The starting design is a helical minibinder of 92 residues, set against a bacterial STAS domain-containing protein.

Target sequence: MNLALNSSSLTSELAPGVSKPSTIVLQPSGALDRESREHFQQTLEEALDQAIEGVIVDLIWVEAIDAEGVTALVAGIEKAASLGKAISFQSMSHSTRIAMEAEWDRQRAIRFGSWSDRFKADLEHFLDNLAQ

Starting binder: SEEERRRRREALNGFFRQSFRDYGVPEDEIPKVIELLSSLLDEFEKIEDPFQLLARSRSGVAWGKRQGMDEEVADLGVFMLEQYIIAKGRRQ

Computed backbone of the complex, before any changes:
């Protein structure tokens, strides 16, 4: 449950005639897990509120991410979207990337069910025909 | 060529319209969601990072909602556009 907010996020946040930074970089540290999830989400929401354009989540100092951490990262994408702000990720490990892609696919399968499989097949046929 | 690009865009829009009909999207909503997808297409085609595509697609849904579009319709349309970008990228 550490200090994600205190790193590198505030290079021009002082308001000497400029009210808000365009983009904030968050560098959470330690573990992203069940214990830290709420703090990370609160820190992210505060950064999204402050930033004009959005937030970069840089995972360079994150030592461990479990399933709860993955869910928190995916939920961050939804939160940024709800606020009309951009979000991006840096220093994501290969295993974390795979886990996030799997979580994204799982949520889509729940939402669209078997229709999505049929749509994907139809799309491939469309693209085959378009290439001719 | 510009004419070929226009033809491909028209074909894509036709495919999307049929897909919306197959899903059961009301006819009066289809032009609105096609307009949303047209406004997003050029930007989505430039995104190479899957997580940037995910993030942009969610903001596209939020934008459609702010413009008064039904959430399920916006989500479906943006999902279809995402899948188009992913499938096209695999081929090239």

The binder's first helix lays F15 against the target's F119, D122, L123 and F126. Its third helix brings F51 and L54 to a largely nonpolar patch that includes the target's I77, M92, M100 and W104, while its fourth runs along F112, W115 and F119. Salt bridges are scattered among these contacts.

All structures and binding outcomes here are computational estimates, and none has been measured. Each mutant is built on the baseline, the best design so far, and its replacements are kept only if predicted binding improves. Replacements always refer to the binder.

## R58I

With R58I in place, predicted binding stays level. The arginine in the third helix forms a salt bridge with the target's E78 but sits near the like-charged R108. Isoleucine gives up both the attraction and the repulsion and rests against V74, I77 and W104, apparently an even trade.

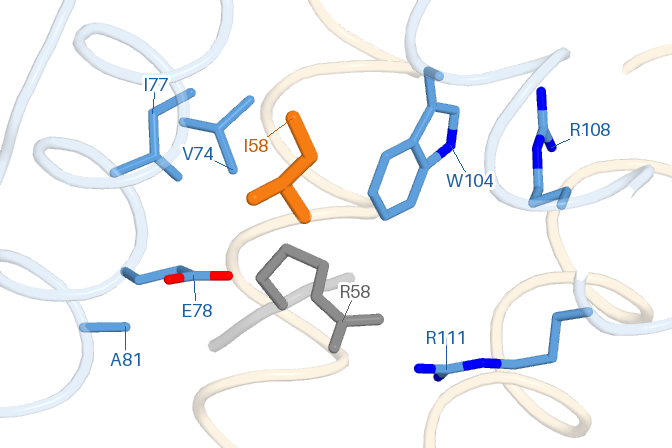
R58I near the target's I77, E78 and W104, with the old side chain gray, the new one orange and target residues blue. These views use one predicted model apiece and draw its polar contacts as dashes; the discussion ignores those that don't recur across predictions.

## D22R/L54Y

In the D22R/L54Y mutant, predicted recognition of the target is better. D22, in the first helix, faces the target's D122, and arginine turns that repulsion into a salt bridge. Tyrosine at 54 keeps leucine's contacts with I77 and W104, reaches R108 and hydrogen-bonds to E78. Either replacement could account for the gain, and both enter the baseline.

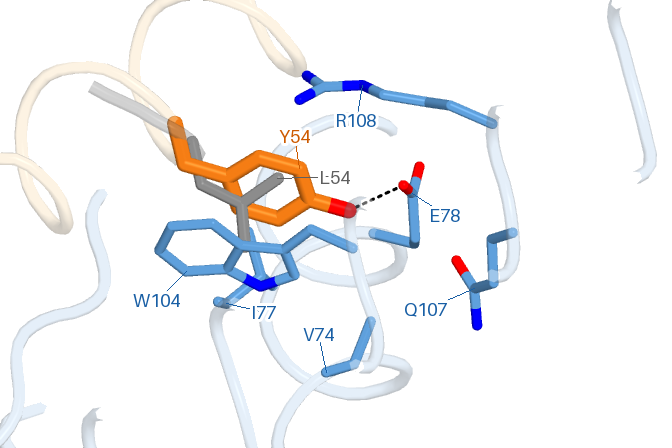
L54Y among the target's I77, E78, W104 and R108.

## M80I/E82Q

Here M80I/E82Q is examined. Predicted binding is greatly diminished. In the fourth helix, isoleucine still touches the target's W115 and F119, though its branched shape may fit less well than flexible methionine. Glutamine loses the salt bridge to R108, and the binder's Y54 loses its contacts with E78 and R108. The two replacements' effects cannot be separated.

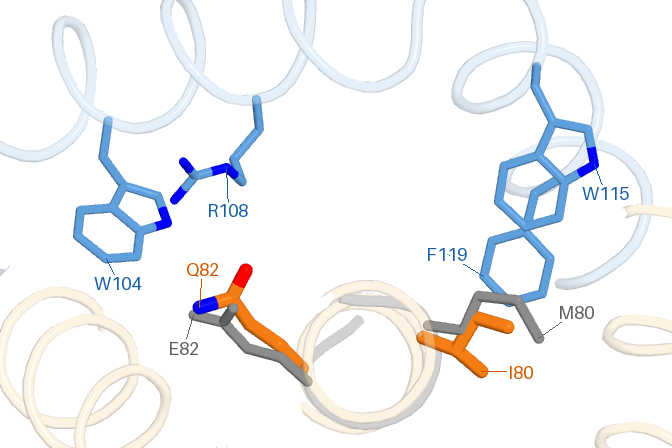
M80I and E82Q with the target's W104, R108, W115 and F119.

## Y23R

With Y23R in place, computed binding holds steady. The first-helix tyrosine lies against the target's F112 and W115. Arginine keeps the W115 contact and hydrogen-bonds to the backbone of F112, which may make up for the missing ring.

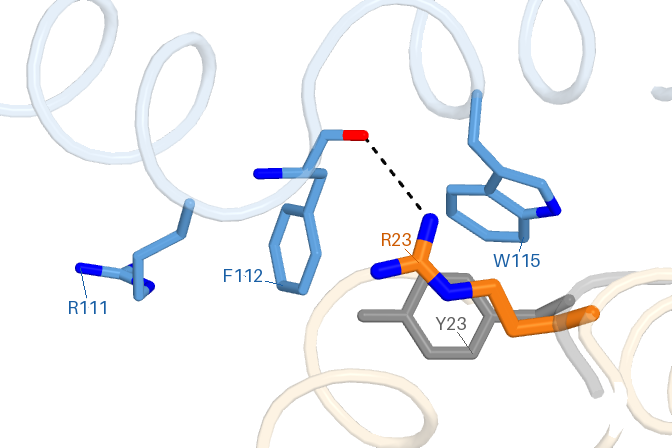
Y23R beside the target's F112 and W115.

## F51I

In the F51I mutant, modelled recognition improves. Phenylalanine in the third helix contacts the target's M92, R97, M100 and W104. Isoleucine keeps them all and also reaches F89 on a strand, suggesting that a compact, branched side chain settles into this patch better than a flat ring. F51I joins D22R/L54Y in the baseline.

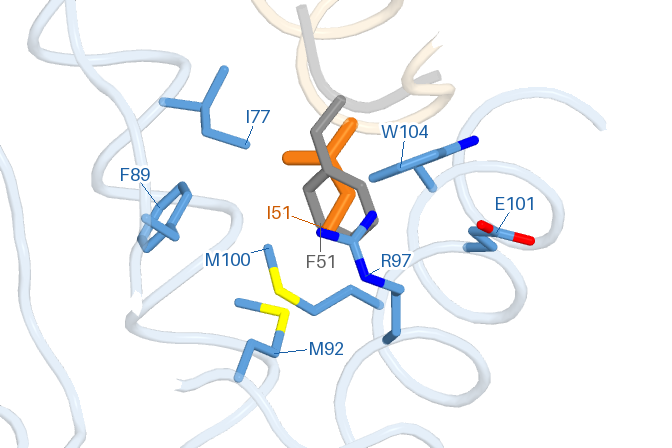
F51I with the target's F89, M92, R97, M100 and W104.

## R58Q

Next comes R58Q, which leaves predicted binding about the same. Glutamine lies against the target's I77 and W104, shedding both the E78 salt bridge and the repulsion from R108 and R111. As with isoleucine, the charge at 58 seems dispensable.

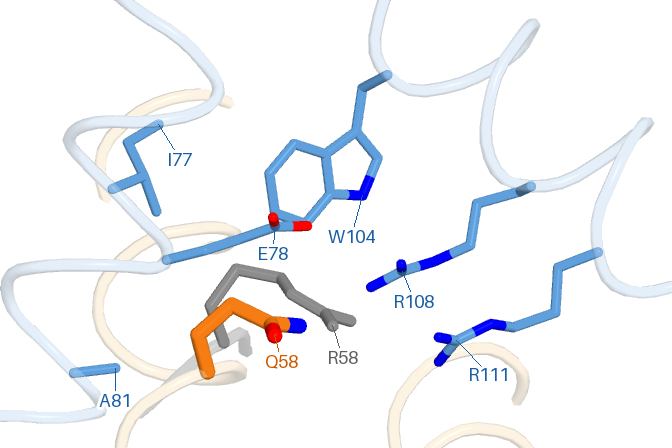
R58Q near the target's I77, E78, W104 and R108.

## F79R/R90I

With F79R/R90I in place, predicted binding falls sharply. F79, in the fourth helix, nestles among the target's R108, F112, W115 and S116. Arginine finds a salt bridge to D105, but loses F112 and S116 and puts positive charge beside R108. Isoleucine at 90 forfeits a salt bridge to E124. Charging an aromatic site is a plausible cause, though it is not tested alone.

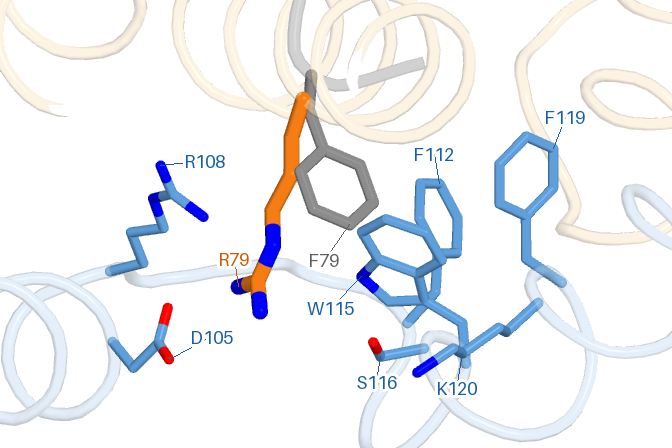
F79R with the target's D105, R108, F112 and W115.

## D75E/A87R

In the D75E/A87R mutant, recognition is predicted to stay intact. Glutamate preserves the salt bridge to the target's R111. Further along the fourth helix, R87 keeps alanine's L123 contact and pairs with E124, but it approaches the positive K120, and the binder's R90 loses its own bridge to E124. These changes may cancel.

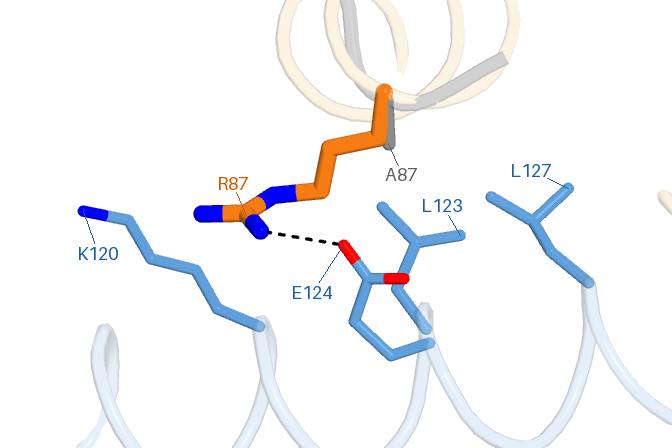
A87R beside the target's K120, L123 and E124.

## D75E

Here D75E is examined alone. Computed binding is essentially unaffected. Both acids lie against the target's R111 and form a salt bridge with it, so the extra length seems easy to accommodate.

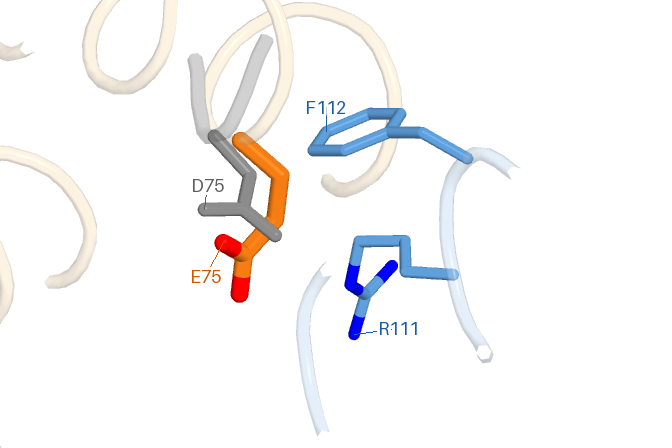
D75E next to the target's R111 and F112.

## D49W

With D49W in place, predicted binding drops steeply. D49 sits in the loop before the third helix and pairs with the target's R97. Tryptophan touches M92 and R97 but cannot replace that charge pairing. The binder's I51, Y54 and S59 also lose contacts, suggesting that the aspartate helps seat the helix, or that the bulky ring disturbs it.

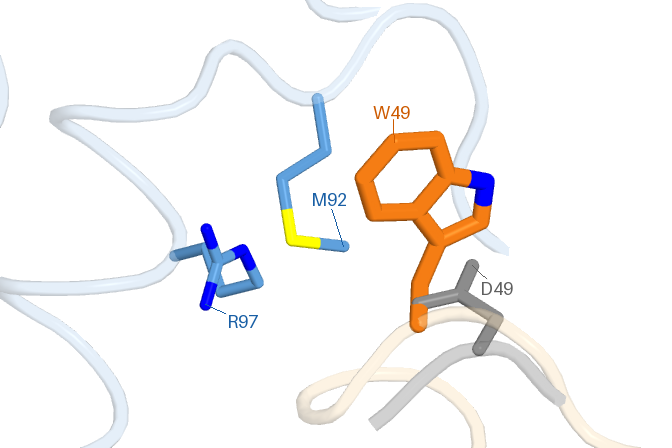
D49W with the target's M92 and R97.

## L12M/F79W

In the L12M/F79W mutant, modelled recognition is about unchanged. Methionine in the first helix only grazes the target's F126, where leucine sits snugly. Tryptophan keeps all of F79's partners and adds F119, so this site appears to have room for a larger aromatic ring.

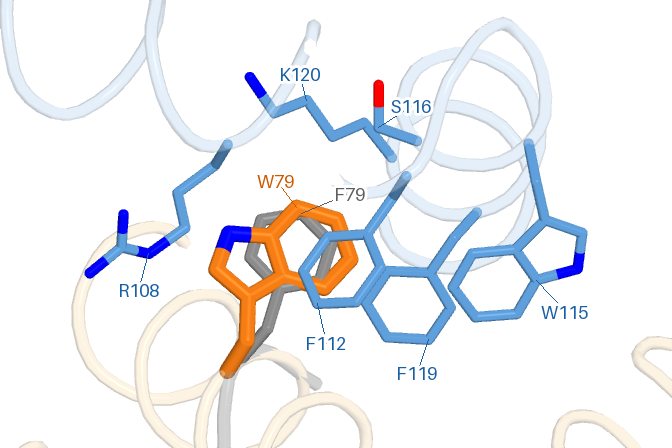
F79W among the target's R108, F112, W115 and F119.

## D49L/Q83E

The next mutant is D49L/Q83E, and its predicted binding is weaker. Leucine touches the target's R97 without a salt bridge, while E83 in the fourth helix keeps glutamine's contacts with F119 and K120. As with D49W, the binder's I51 loses W104 and S59 loses A81. That points toward position 49, although Q83E may contribute.

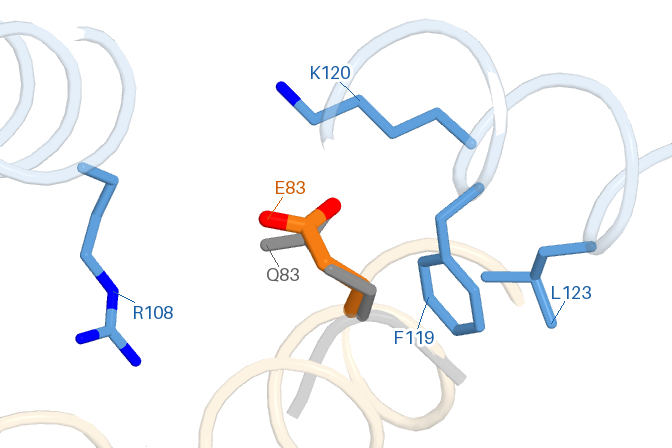
Q83E beside the target's F119 and K120.

## Y54V/D75S

With Y54V/D75S in place, computed binding falls a long way. Y54 spans the target's V74, I77, W104 and R108 and hydrogen-bonds to E78, whereas the short valine reaches only W104. Serine at 75 reduces the R111 salt bridge to a hydrogen bond. Both losses could matter.

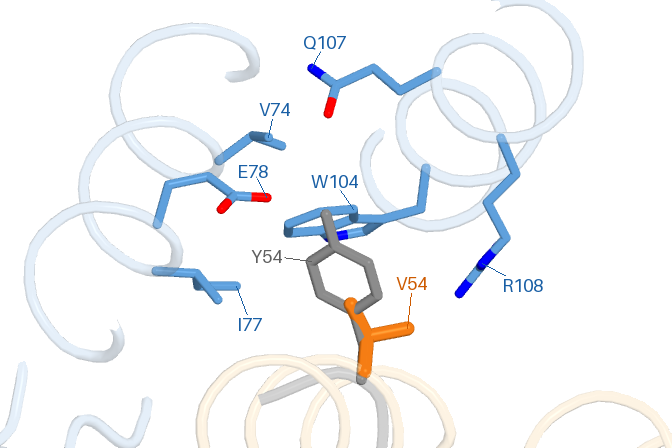
Y54V with the target's V74, I77, E78, W104 and R108.

## F15H/R91E

In the F15H/R91E mutant, predicted recognition is poorer. Histidine, smaller and more polar than phenylalanine, keeps the target's D122, L123 and F126 but loses F119. Near the end of the fourth helix, R91 pairs with E124 and D128, and glutamate swaps those attractions for repulsion from D128. This mutant alone cannot show which matters more.

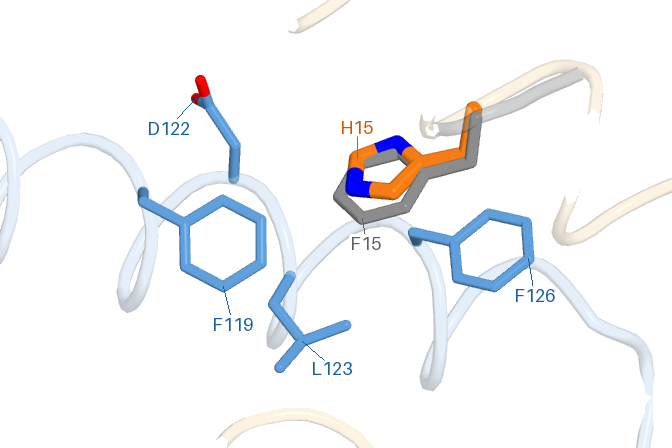
F15H among the target's F119, D122, L123 and F126.

## S59Y

Here S59Y is examined. Predicted binding hardly moves. The third-helix serine touches the target's A81, while tyrosine extends to G84 and K85 instead. The ring seems to find a different resting place without improving the fit.

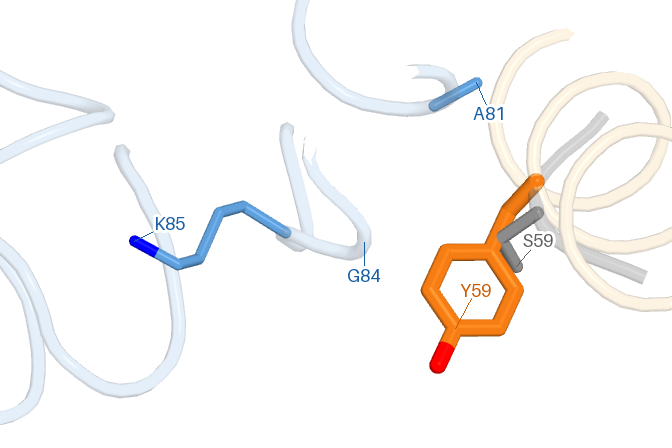
S59Y near the target's A81, G84 and K85.

## A11W/A87P

With A11W/A87P in place, modelled binding declines. Tryptophan in the first helix keeps the target's F126 and adds L130. Proline at 87 loses L123, and the binder's nearby Y84, R90 and R91 each lose a contact. Proline cannot donate a backbone hydrogen bond and may distort the fourth helix, though the tryptophan could share the blame.

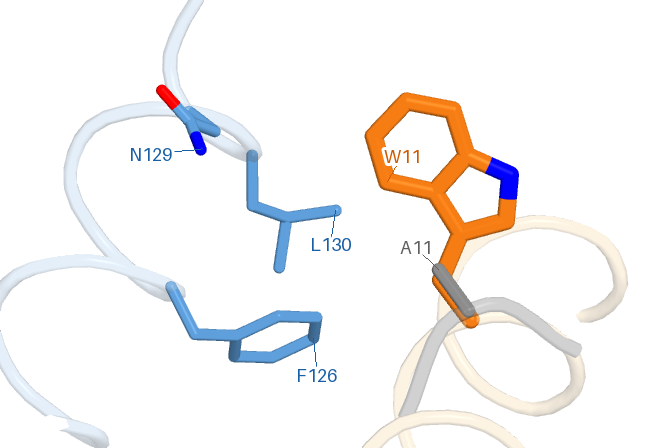
A11W beside the target's F126 and L130.

## I51V/E82V

In the I51V/E82V mutant, expected recognition is preserved. V51 keeps the target's F89, M92, R97 and M100, missing only W104, so a smaller branched residue appears acceptable. V82 gives up the R108 salt bridge with no evident penalty. That shifts suspicion in the earlier M80I/E82Q mutant toward M80I, without proving it.

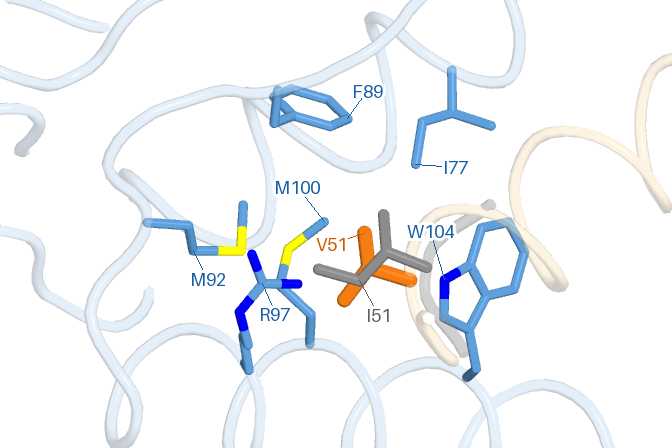
I51V with the target's F89, M92, R97, M100 and W104.

## A11I

Now A11I is examined, and predicted binding is much the same. Isoleucine touches the target's F126 just as alanine does, while the binder's R8 slips away from L130. The added bulk finds no new partner.

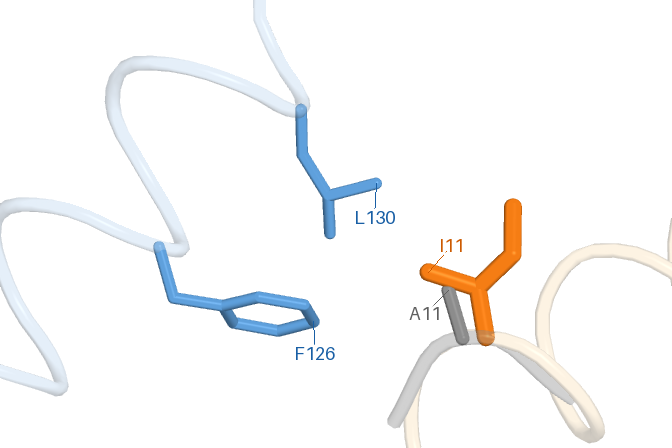
A11I next to the target's F126 and L130.

## R66V/R91E

With R66V/R91E in place, predicted binding stays level. R66 in the third helix only brushes the target's A81, S82 and G84, so valine has little to lose. E91 keeps L127 but faces the like-charged E124 and D128, and the contacts do not explain why this is tolerated. The result makes F15H the likelier cause of the drop with F15H/R91E.

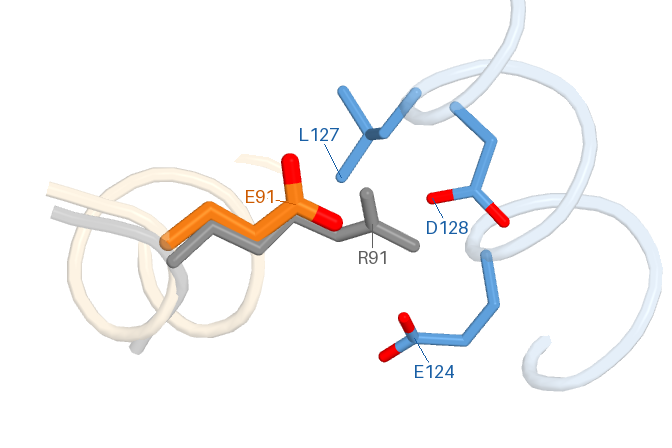
R91E with the target's E124, L127 and D128.

## What this target wants

The best design overall carries D22R/F51I/L54Y. It is predicted to bind far better than the starting design, with a confidently modelled interface.

Final binder: SEEERRRRREALNGFFRQSFRRYGVPEDEIPKVIELLSSLLDEFEKIEDPIQLYARSRSGVAWGKRQGMDEEVADLGVFMLEQYIIAKGRRQ

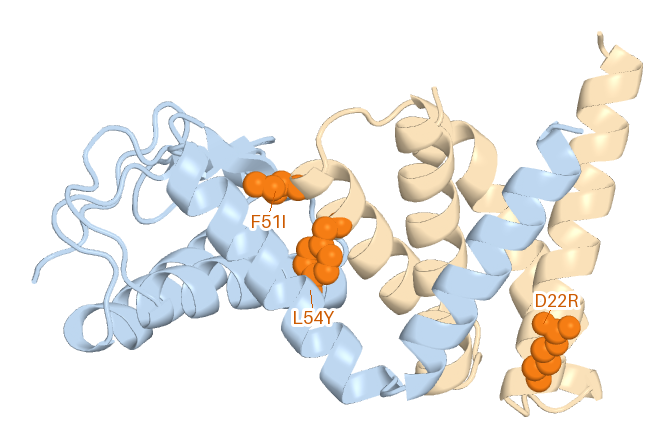
The whole final complex, with the target pale blue, the binder pale orange and side chains that differ from the start as orange spheres.

The predictions favor nonpolar side chains shaped to their sites. At binder position 51, that means a branched aliphatic residue against the target's F89, M92 and M100, with isoleucine preferred to phenylalanine. Tyrosine suits 54, where it can cover I77 and W104 and hydrogen-bond to E78. An aromatic ring at 79 against F112 and W115, methionine at 80 and phenylalanine at 15 also look worth keeping. Only the evidence at 51 comes from a lone replacement.

Among the charges, the predictions favor aspartate at 49 facing the target's R97 and, less certainly, arginine at 22 facing D122 and either acid at 75 facing R111. The salt bridges from binder positions 58, 82, 90 and 91 appear more expendable, and the added bulk of A11I or S59Y brings no predicted gain.

The changes to avoid, on these predictions, start with a large nonpolar residue at 49. Arginine at 79, valine at 54, serine at 75, isoleucine at 80, histidine at 15 and proline at 87 are also suspect, though each appears only alongside another replacement.